# Side-chain replacements in a nanobody against a DUF302 protein

The target was a DUF302 domain-containing protein from Gammaproteobacteria, or possibly one domain of it.

Target sequence: MYEFNLTLDLPFEQALEKVREALMSEHLGIVSEVDVQAIFKAKMDKDIPPYRILGACNPKLADRVLSVEPNAGTLLPCNLVLRDAGDDKTVVSFMDPVAVLGLSESAEVRAVAEEARDKLQRVVAGLGG

Starting nanobody, numbered sequentially along the chain: QVQLQESGGGLVQAGGSLRLSCAASERLNDRGYMGWFRQAPGREREFLAQILWSSGSAYYAESVKDRTTISRDNAKNTVYLEMNNLNADDTGIYFCAAWQISNGRTGNIKFYWGQGTQVTVSS

This is the structural model for those sequences.
Amino acid sequence: MYEFNLTLDLPFEQALEKVREALMSEHLGIVSEVDVQAIFKAKMDKDIPPYRILGACNPKLADRVLSVEPNAGTLLPCNLVLRDAGDDKTVVSFMDPVAVLGLSESAEVRAVAEEARDKLQRVVAGLGG
Amino acid sequence: QVQLQESGGGLVQAGGSLRLSCAASERLNDRGYMGWFRQAPGREREFLAQILWSSGSAYYAESVKDRTTISRDNAKNTVYLEMNNLNADDTGIYFCAAWQISNGRTGNIKFYWGQGTQVTVSS
Repeated sequence: MYEFNLTLDLPFEQALEKVREALMSEHLGIVSEVDVQAIFKAKMDKDIPPYRILGACNPKLADRVLSVEPNAGTLLPCNLVLRDAGDDKTVVSFMDPVAVLGLSESAEVRAVAEEARDKLQRVVAGLGG
Repeated sequence: QVQLQESGGGLVQAGGSLRLSCAASERLNDRGYMGWFRQAPGREREFLAQILWSSGSAYYAESVKDRTTISRDNAKNTVYLEMNNLNADDTGIYFCAAWQISNGRTGNIKFYWGQGTQVTVSS
């Protein structure tokens, strides 16, 4: 499976702030953000619950990947999704770096993928605790 | 589903060591983690260590990594925490946790928590 996820018992904006803090504590910077709710409203006049895509990046891990496989940037950054699930709950879904970067046959890229997954699982542990 | 039982808490002298164990009621899958947290009075729960069940690969919080070891016994579905050179700041409730990526239609992660075990460091 290409992702792993958990449900937070928090409304969307509170969950977003908690996720930002958890990523920061693991030295994962947000390098991109897509507000799908706003885009769908603006482009199609469609109302959806809050849905946000964040690109999380650790520059040193990214450098190791790109240094050996420049086109692997098509598999970066580590995207995650926050989406309102109703009832004051928010789902946080992370790209699984082992599944995605495992498309590379490079031993170094696969090693970075394992480190990235362990880092994201520490983020998960902080959010679940 | 997964039930966790901590043991090994109690009163410890400053400068001493603790050794905690946590037995899981069933085997984790190959994407499972176990870990240890603690909560001192009036503070938020603090991550200490985690271990990837399949490989035994461990990670430690920076504040305790120089005196802490997490390990596992696959046959007993048990994780251990050893911490040396204890001081009064180590007093608190120590929690075992397990989490794993499900094998279902999504990568849903479920957290399981033990009830906690009290560790008190006396001077």

All structures and binding outcomes here were predicted by computer, and none was measured.

Mutant 1. The predicted effect of I109Q on binding was negative. In the parent, the best design so far, Ile109 of CDR3 packed against the target's Phe4, Asn5 and Val124, and its backbone hydrogen-bonded to that of Asn5. With glutamine, the nanobody could not be placed reliably on the target. A polar amide presumably sat poorly between the nonpolar Phe4 and Val124.

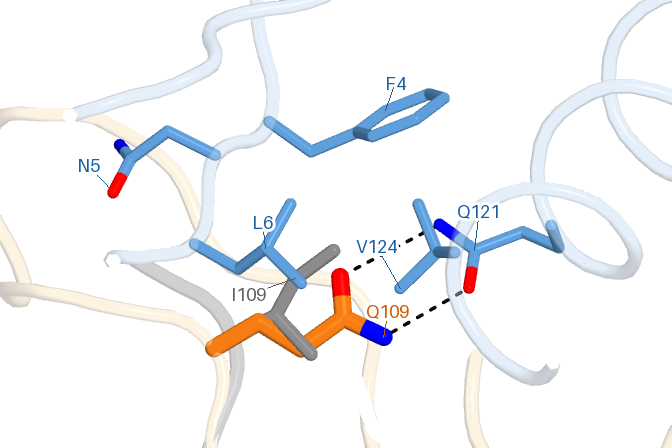
I109Q beside target Phe4, Asn5 and Val124, with the old side chain gray, the new one orange and the target's residues blue. The close-ups each come from a single predicted structure, whose polar contacts are dashed; some don't hold up in repeat predictions, and the text doesn't count them.

Mutant 2. For I109S, the model expected binding to fall. Again no dependable arrangement of the complex emerged. Serine is small and polar, so it probably left empty the space that isoleucine had filled between the target's strand and helix. Ile109 stayed.

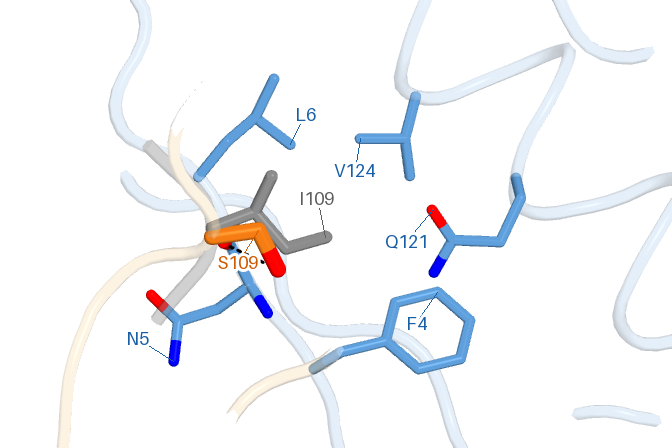
I109S with target Phe4, Asn5 and Val124.

Mutant 3. For the N108L and I109N variant, predicted binding deteriorated. Leucine could not make the side-chain hydrogen bond that Asn108 had made to target Asn5, and the binding mode was too uncertain to read new contacts. The replacements could not be separated, but the result fitted a need for a hydrophobic residue at 109. Neither was kept.

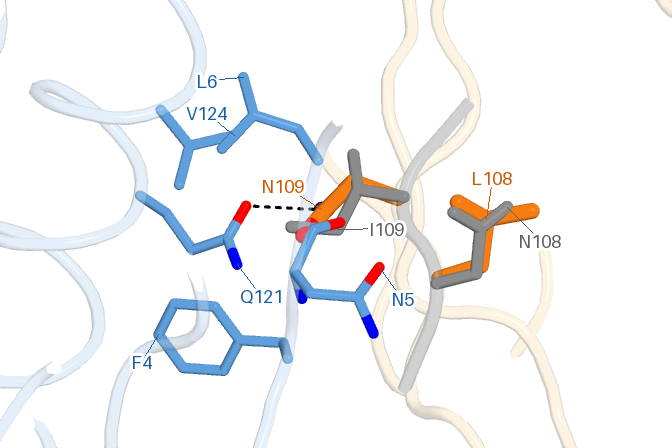
N108L and I109N with target Phe4, Asn5 and Val124.

Mutant 4. With Y59M and N108E, the nanobody ranked above the parent in predicted binding. In CDR2, Tyr59 had rested on target Arg122, whereas Met59 lay along Asp118, Lys119 and Arg122, perhaps because a flexible chain followed the helix surface better than a rigid ring. Glu108 gave up the hydrogen bond to target Asn5 and only grazed it, but the nanobody's Thr106 took up that bonding role. Its Gln50 also gained a hydrogen bond to the backbone of Asp118, and its Ser57 bonded to the same aspartate. Neither replacement could be credited alone, and both were carried forward.

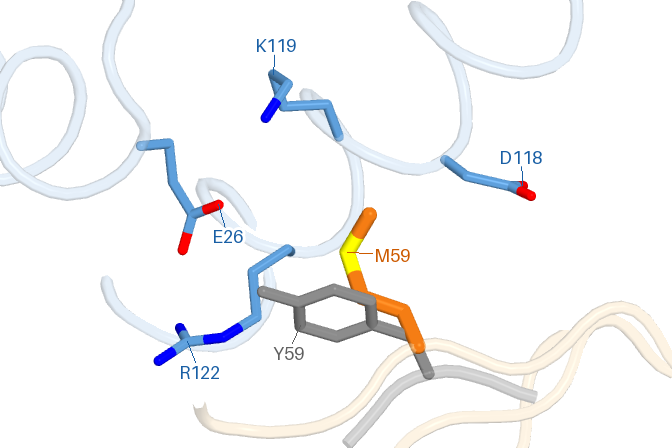
Y59M with target Asp118, Lys119 and Arg122.

Mutant 5. The Q50A variant was predicted to bind more avidly than the parent. Gln50 of CDR2 had bonded to the backbone of target Asp118 and packed against Arg122, while alanine made no lasting contact. The nanobody's Tyr33 and Ser57 also lost their hydrogen bonds to Asp118, and Met59 exchanged its contact with target Lys119 for one with Gln121. These changes, mostly losses, did not explain the gain. This mutant became the parent.

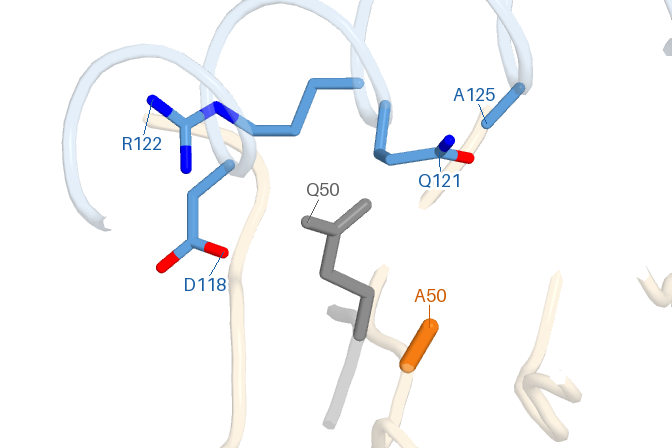
Q50A with target Asp118, Gln121 and Arg122.

Mutant 6. When E108L was made, the nanobody was expected to bind worse. Both side chains merely brushed target Asn5, so the contacts offered no reason. This CDR3 position may have been exposed enough to prefer a polar residue, and Glu108 was retained.

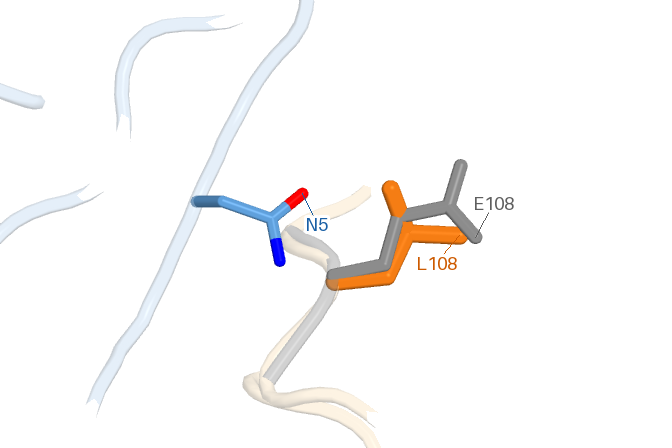
E108L next to target Asn5.

Mutant 7. The computed effect of T106E and E108Q together was neutral. Glu106 in CDR3 kept threonine's hydrogen bond to target Asn5 but brought a negative charge close to target Glu3. Gln108, like the glutamate before it, hardly reached Asn5, and the nanobody's framework Phe47 lost a contact with target Arg122. The replacements were either both tolerated or offset each other, and the parent was unchanged.

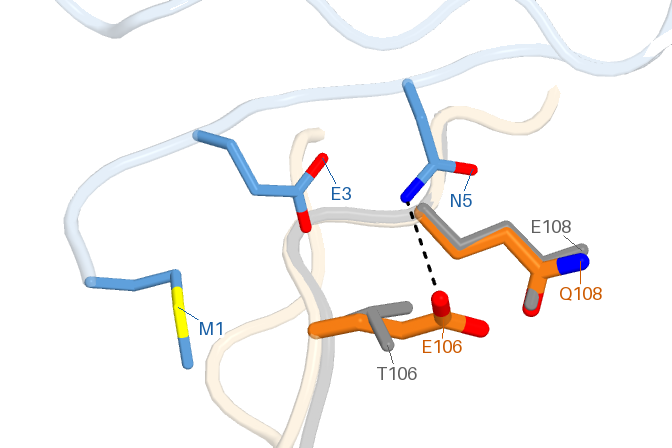
T106E and E108Q with target Met1, Glu3 and Asn5.

Mutant 8. For Y33L, the model expected binding to fall. Leucine at this CDR1 position still packed against target Gln121, as tyrosine had, but the contact between the nanobody's Phe47 and target Arg122 disappeared. Tyr33 had no hydrogen bond to Asp118 in this parent, so its advantage more likely lay in the size and flat shape of its ring. It stayed.

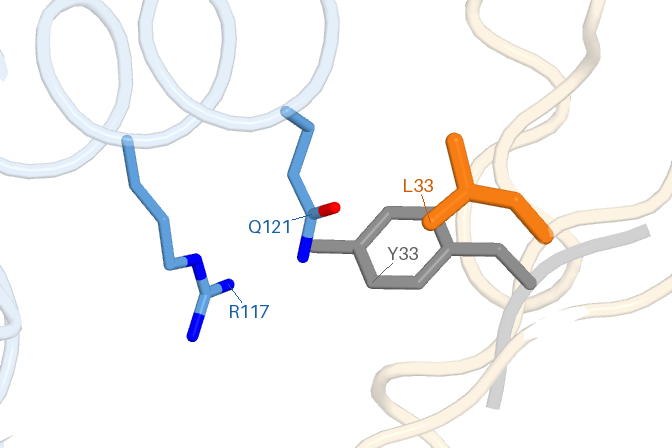
Y33L with target Arg117 and Gln121.

Mutant 9. For the I101H variant, modelled binding deteriorated. Both residues at this CDR3 position packed against target Phe4, so no lost contact accounted for the drop. The more polar imidazole was plausibly a poorer partner for the phenyl ring than an aliphatic chain, and Ile101 was kept.

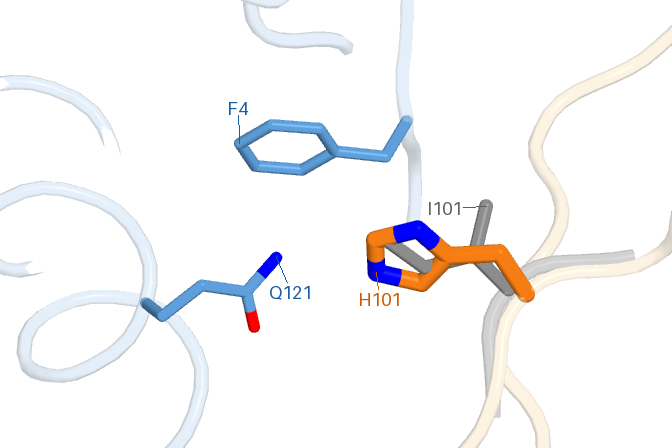
I101H with target Phe4 and Gln121.

Mutant 10. With R105W, the nanobody ranked below the parent as a predicted binder. Arginine and tryptophan alike made only glancing contact from CDR3 with target Met1, which left the result unexplained. The large indole found no extra surface to cover, and the replacement was dropped.

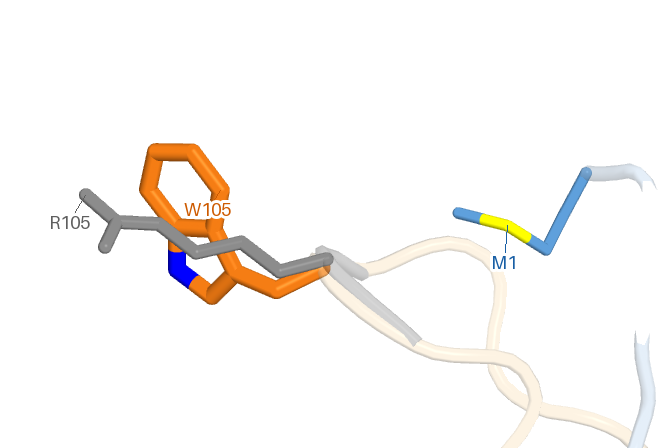
R105W near target Met1.

Mutant 11. The F111P variant was predicted to bind far less avidly than the parent. Phe111 of CDR3 had covered target Val124 and Gly128 at the end of the helix, and with proline no trustworthy complex was obtained. Proline removes the aromatic surface, lacks a backbone NH and restricts the chain, any of which could have unseated the loop. Phe111 remained.

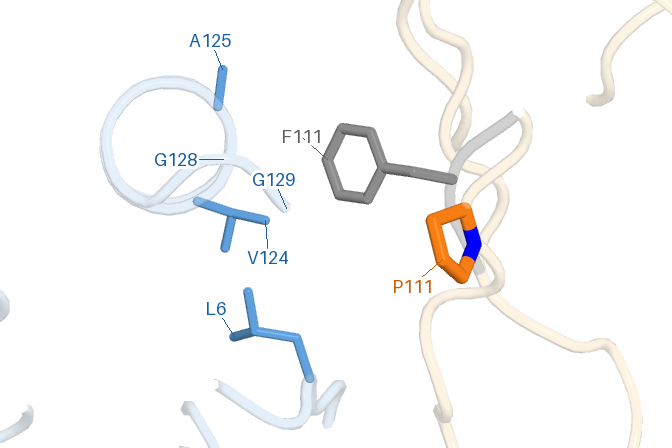
F111P with target Val124, Ala125 and Gly128.

Mutant 12. When R31D was made, the nanobody was expected to bind much worse. Arg31 of CDR1 had only skimmed the target's Met1, Glu3 and Asp96, and aspartate made no consistent contact. The nanobody also lost the Thr106 hydrogen bond to Asn5 and the Phe47 contact with Arg122. Reversing a charge near acidic target residues probably turned attraction into repulsion, which needs no close packing to matter. Arg31 was kept.

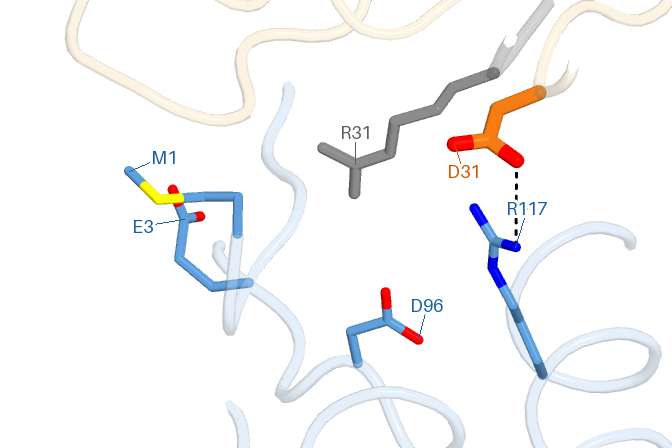
R31D with target Met1, Glu3 and Asp96.

Mutant 13. The predicted effect of L52N with F111W was positive. In CDR2, Leu52 had scarcely reached target Arg117, whereas Asn52 hydrogen-bonded to Asp118, and the nanobody's Tyr33 regained its bond to that residue. Trp111 kept the packing on target Val124 and Gly128 and extended it to Gly129, although framework Trp113 lost its own contact there and Phe47 lost Arg122. An amide beside a carboxylate and a broader ring over glycines both made chemical sense, but their contributions were not separated. Both passed into the new parent.

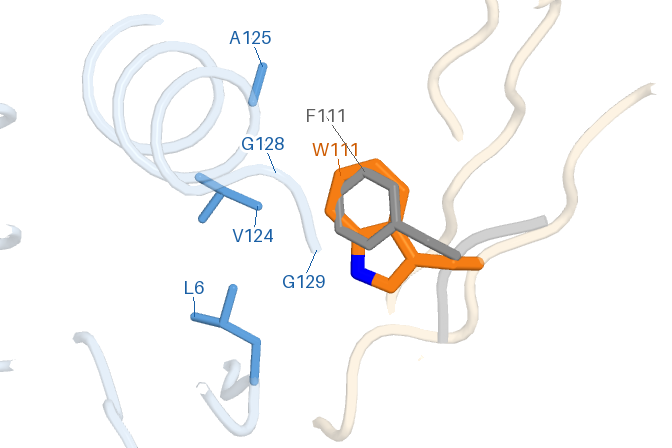
F111W with target Val124, Gly128 and Gly129.

Mutant 14. For Y33K, the model expected binding to fall sharply. Lysine still packed against target Gln121 but did not reproduce tyrosine's hydrogen bond to Asp118, despite its complementary charge. The nanobody's Asn52 and Met59 also let go of Asp118, and Trp99 lost its hydrogen bond to Gln121. Taken with the leucine result, this suggested that the ring helped to organize its neighbors against the helix. Tyr33 stayed.

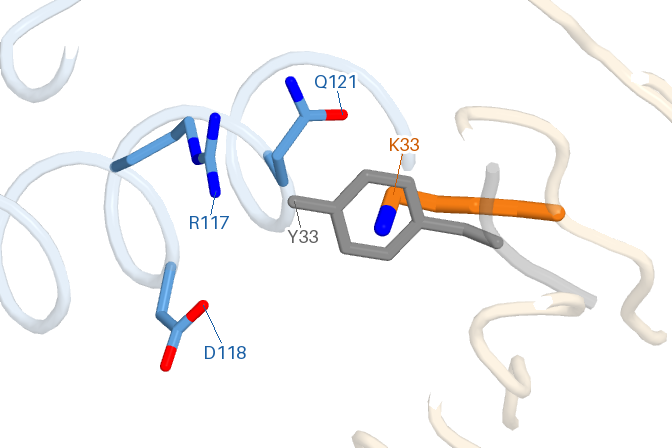
Y33K with target Arg117, Asp118 and Gln121.

Mutant 15. For the M59Y and R105P variant, predicted binding deteriorated. Met59 had packed against target Asp118 and Arg122, and the restored tyrosine reached only Arg122. Pro105 touched target Met1 as lightly as arginine had. The narrower contact at 59 agreed with mutant 4, but proline could equally have strained CDR3. Neither replacement was adopted.

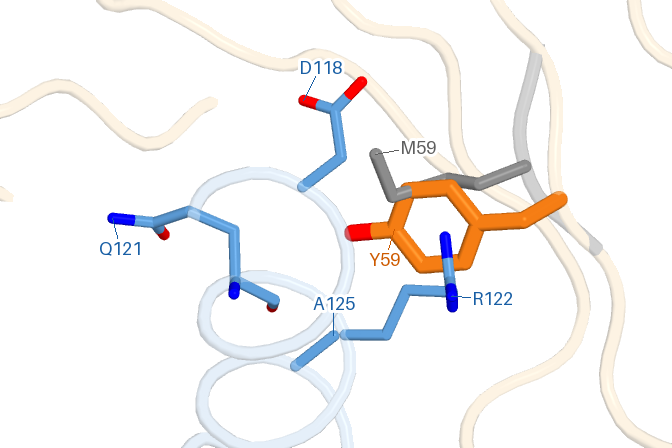
M59Y with target Asp118 and Arg122.

Mutant 16. With A50Q, the nanobody ranked above the parent in predicted binding. Where alanine had made no lasting contact, glutamine again bonded to the backbone of target Asp118 and packed against Arg122. The nanobody's Ser57 recovered its bond to Asp118, Tyr33 added packing there, and Phe47 returned to Arg122. This undid the replacement favored in mutant 5, but Asn52 and Trp111 had arrived in between. The value of glutamine thus seemed to depend on its surroundings, perhaps on the nearby Asn52. This mutant became the parent.

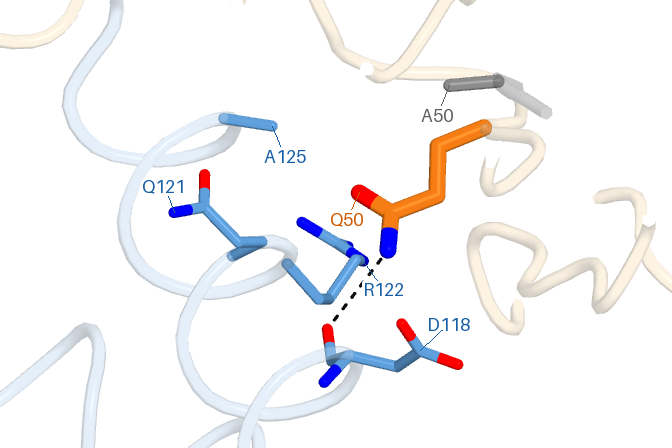
A50Q with target Asp118, Gln121 and Arg122.

Mutant 17. The I101V variant was predicted to bind about as well as the parent. Valine preserved the packing against target Phe4 with one carbon fewer. Set beside the histidine result, this suggested that a branched hydrophobic side chain mattered more than its exact length. Ile101 was left in place.

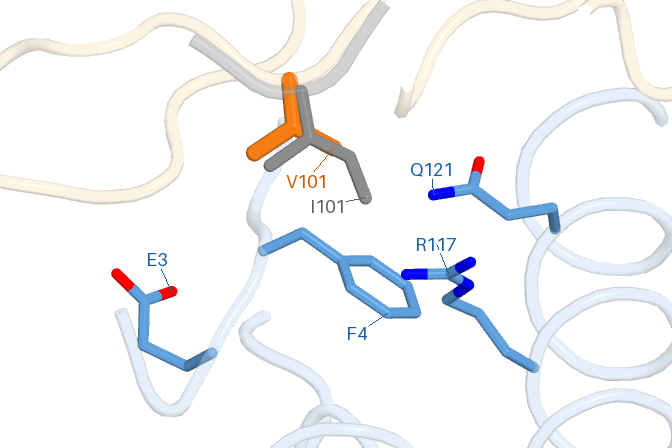
I101V with target Phe4 and Gln121.

Mutant 18. When G107D was made, the nanobody was expected to bind much worse. The backbone of Gly107 in CDR3 had hydrogen-bonded to target Glu3 and to the backbone of Asn5. Aspartate kept the Asn5 bond and lost the one to Glu3, while bonding to the backbone of Met1 and packing against Met1, Glu3 and Phe4. The nanobody's Trp111 also gained target Ala125. The added contacts evidently did not compensate, possibly because a carboxylate now lay against Glu3 or because the loop needed glycine's backbone freedom. Gly107 was kept.

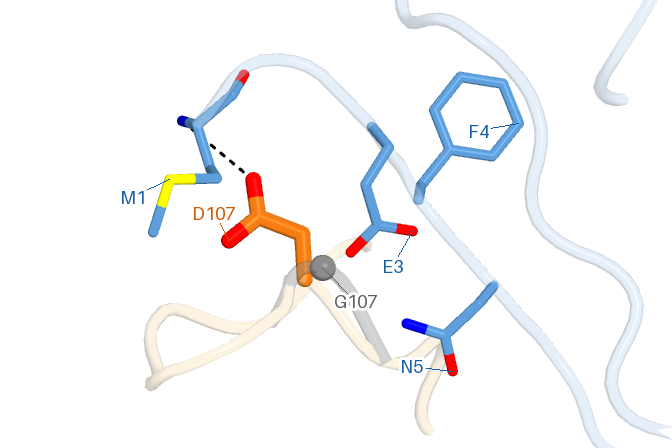
G107D with target Met1, Glu3, Phe4 and Asn5.

The best design overall was mutant 16, which differed from the start by L52N, Y59M, N108E and F111W. It was predicted to bind far better than the starting nanobody, and its interface was modelled with confidence.

Final sequence: QVQLQESGGGLVQAGGSLRLSCAASERLNDRGYMGWFRQAPGREREFLAQINWSSGSAMYAESVKDRTTISRDNAKNTVYLEMNNLNADDTGIYFCAAWQISNGRTGEIKWYWGQGTQVTVSS

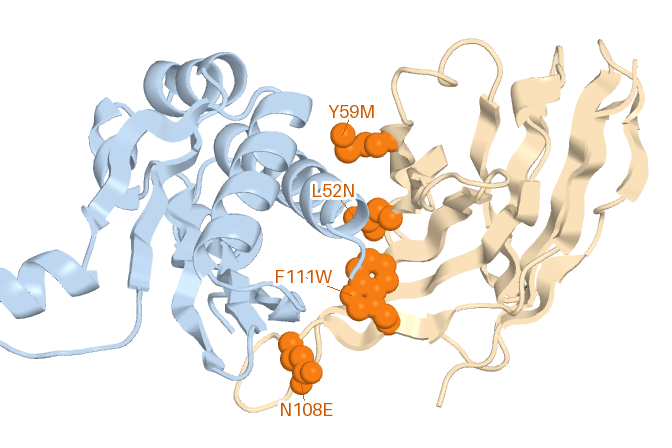
The final complex, with the target pale blue, the nanobody pale orange and the side chains that differ from the start as orange spheres.

The predictions favored a binder that held both the target's N-terminal strand and its C-terminal helix. Along the strand, Gly107 and Ile109 made backbone hydrogen bonds to target Asn5, supported by a hydrogen-bonding side chain at 106. The favored residues here were glycine at 107, hydrophobic isoleucine at 109 against target Phe4 and Val124, and isoleucine or valine at 101 against Phe4. A polar residue seemed to suit 108.

On the helix, they favored neutral hydrogen-bonding side chains around target Asp118, namely Tyr33, Asn52, Ser57 and, in that company, Gln50, with the flexible Met59 lying alongside. Aromatic residues covered the rest: Trp99 bonded to target Gln121, Phe37 and Phe47 met Ala125, and Trp111 lay over Val124, Gly128 and Gly129. The support for Asn52, Met59 and Trp111 came only from paired replacements.

The predictions argued against polar residues at 109, histidine at 101, leucine at 108 and tryptophan in place of Arg105. The largest predicted losses came from lysine at 33, proline at 111, and aspartate at 31 or 107, both near the target's Glu3.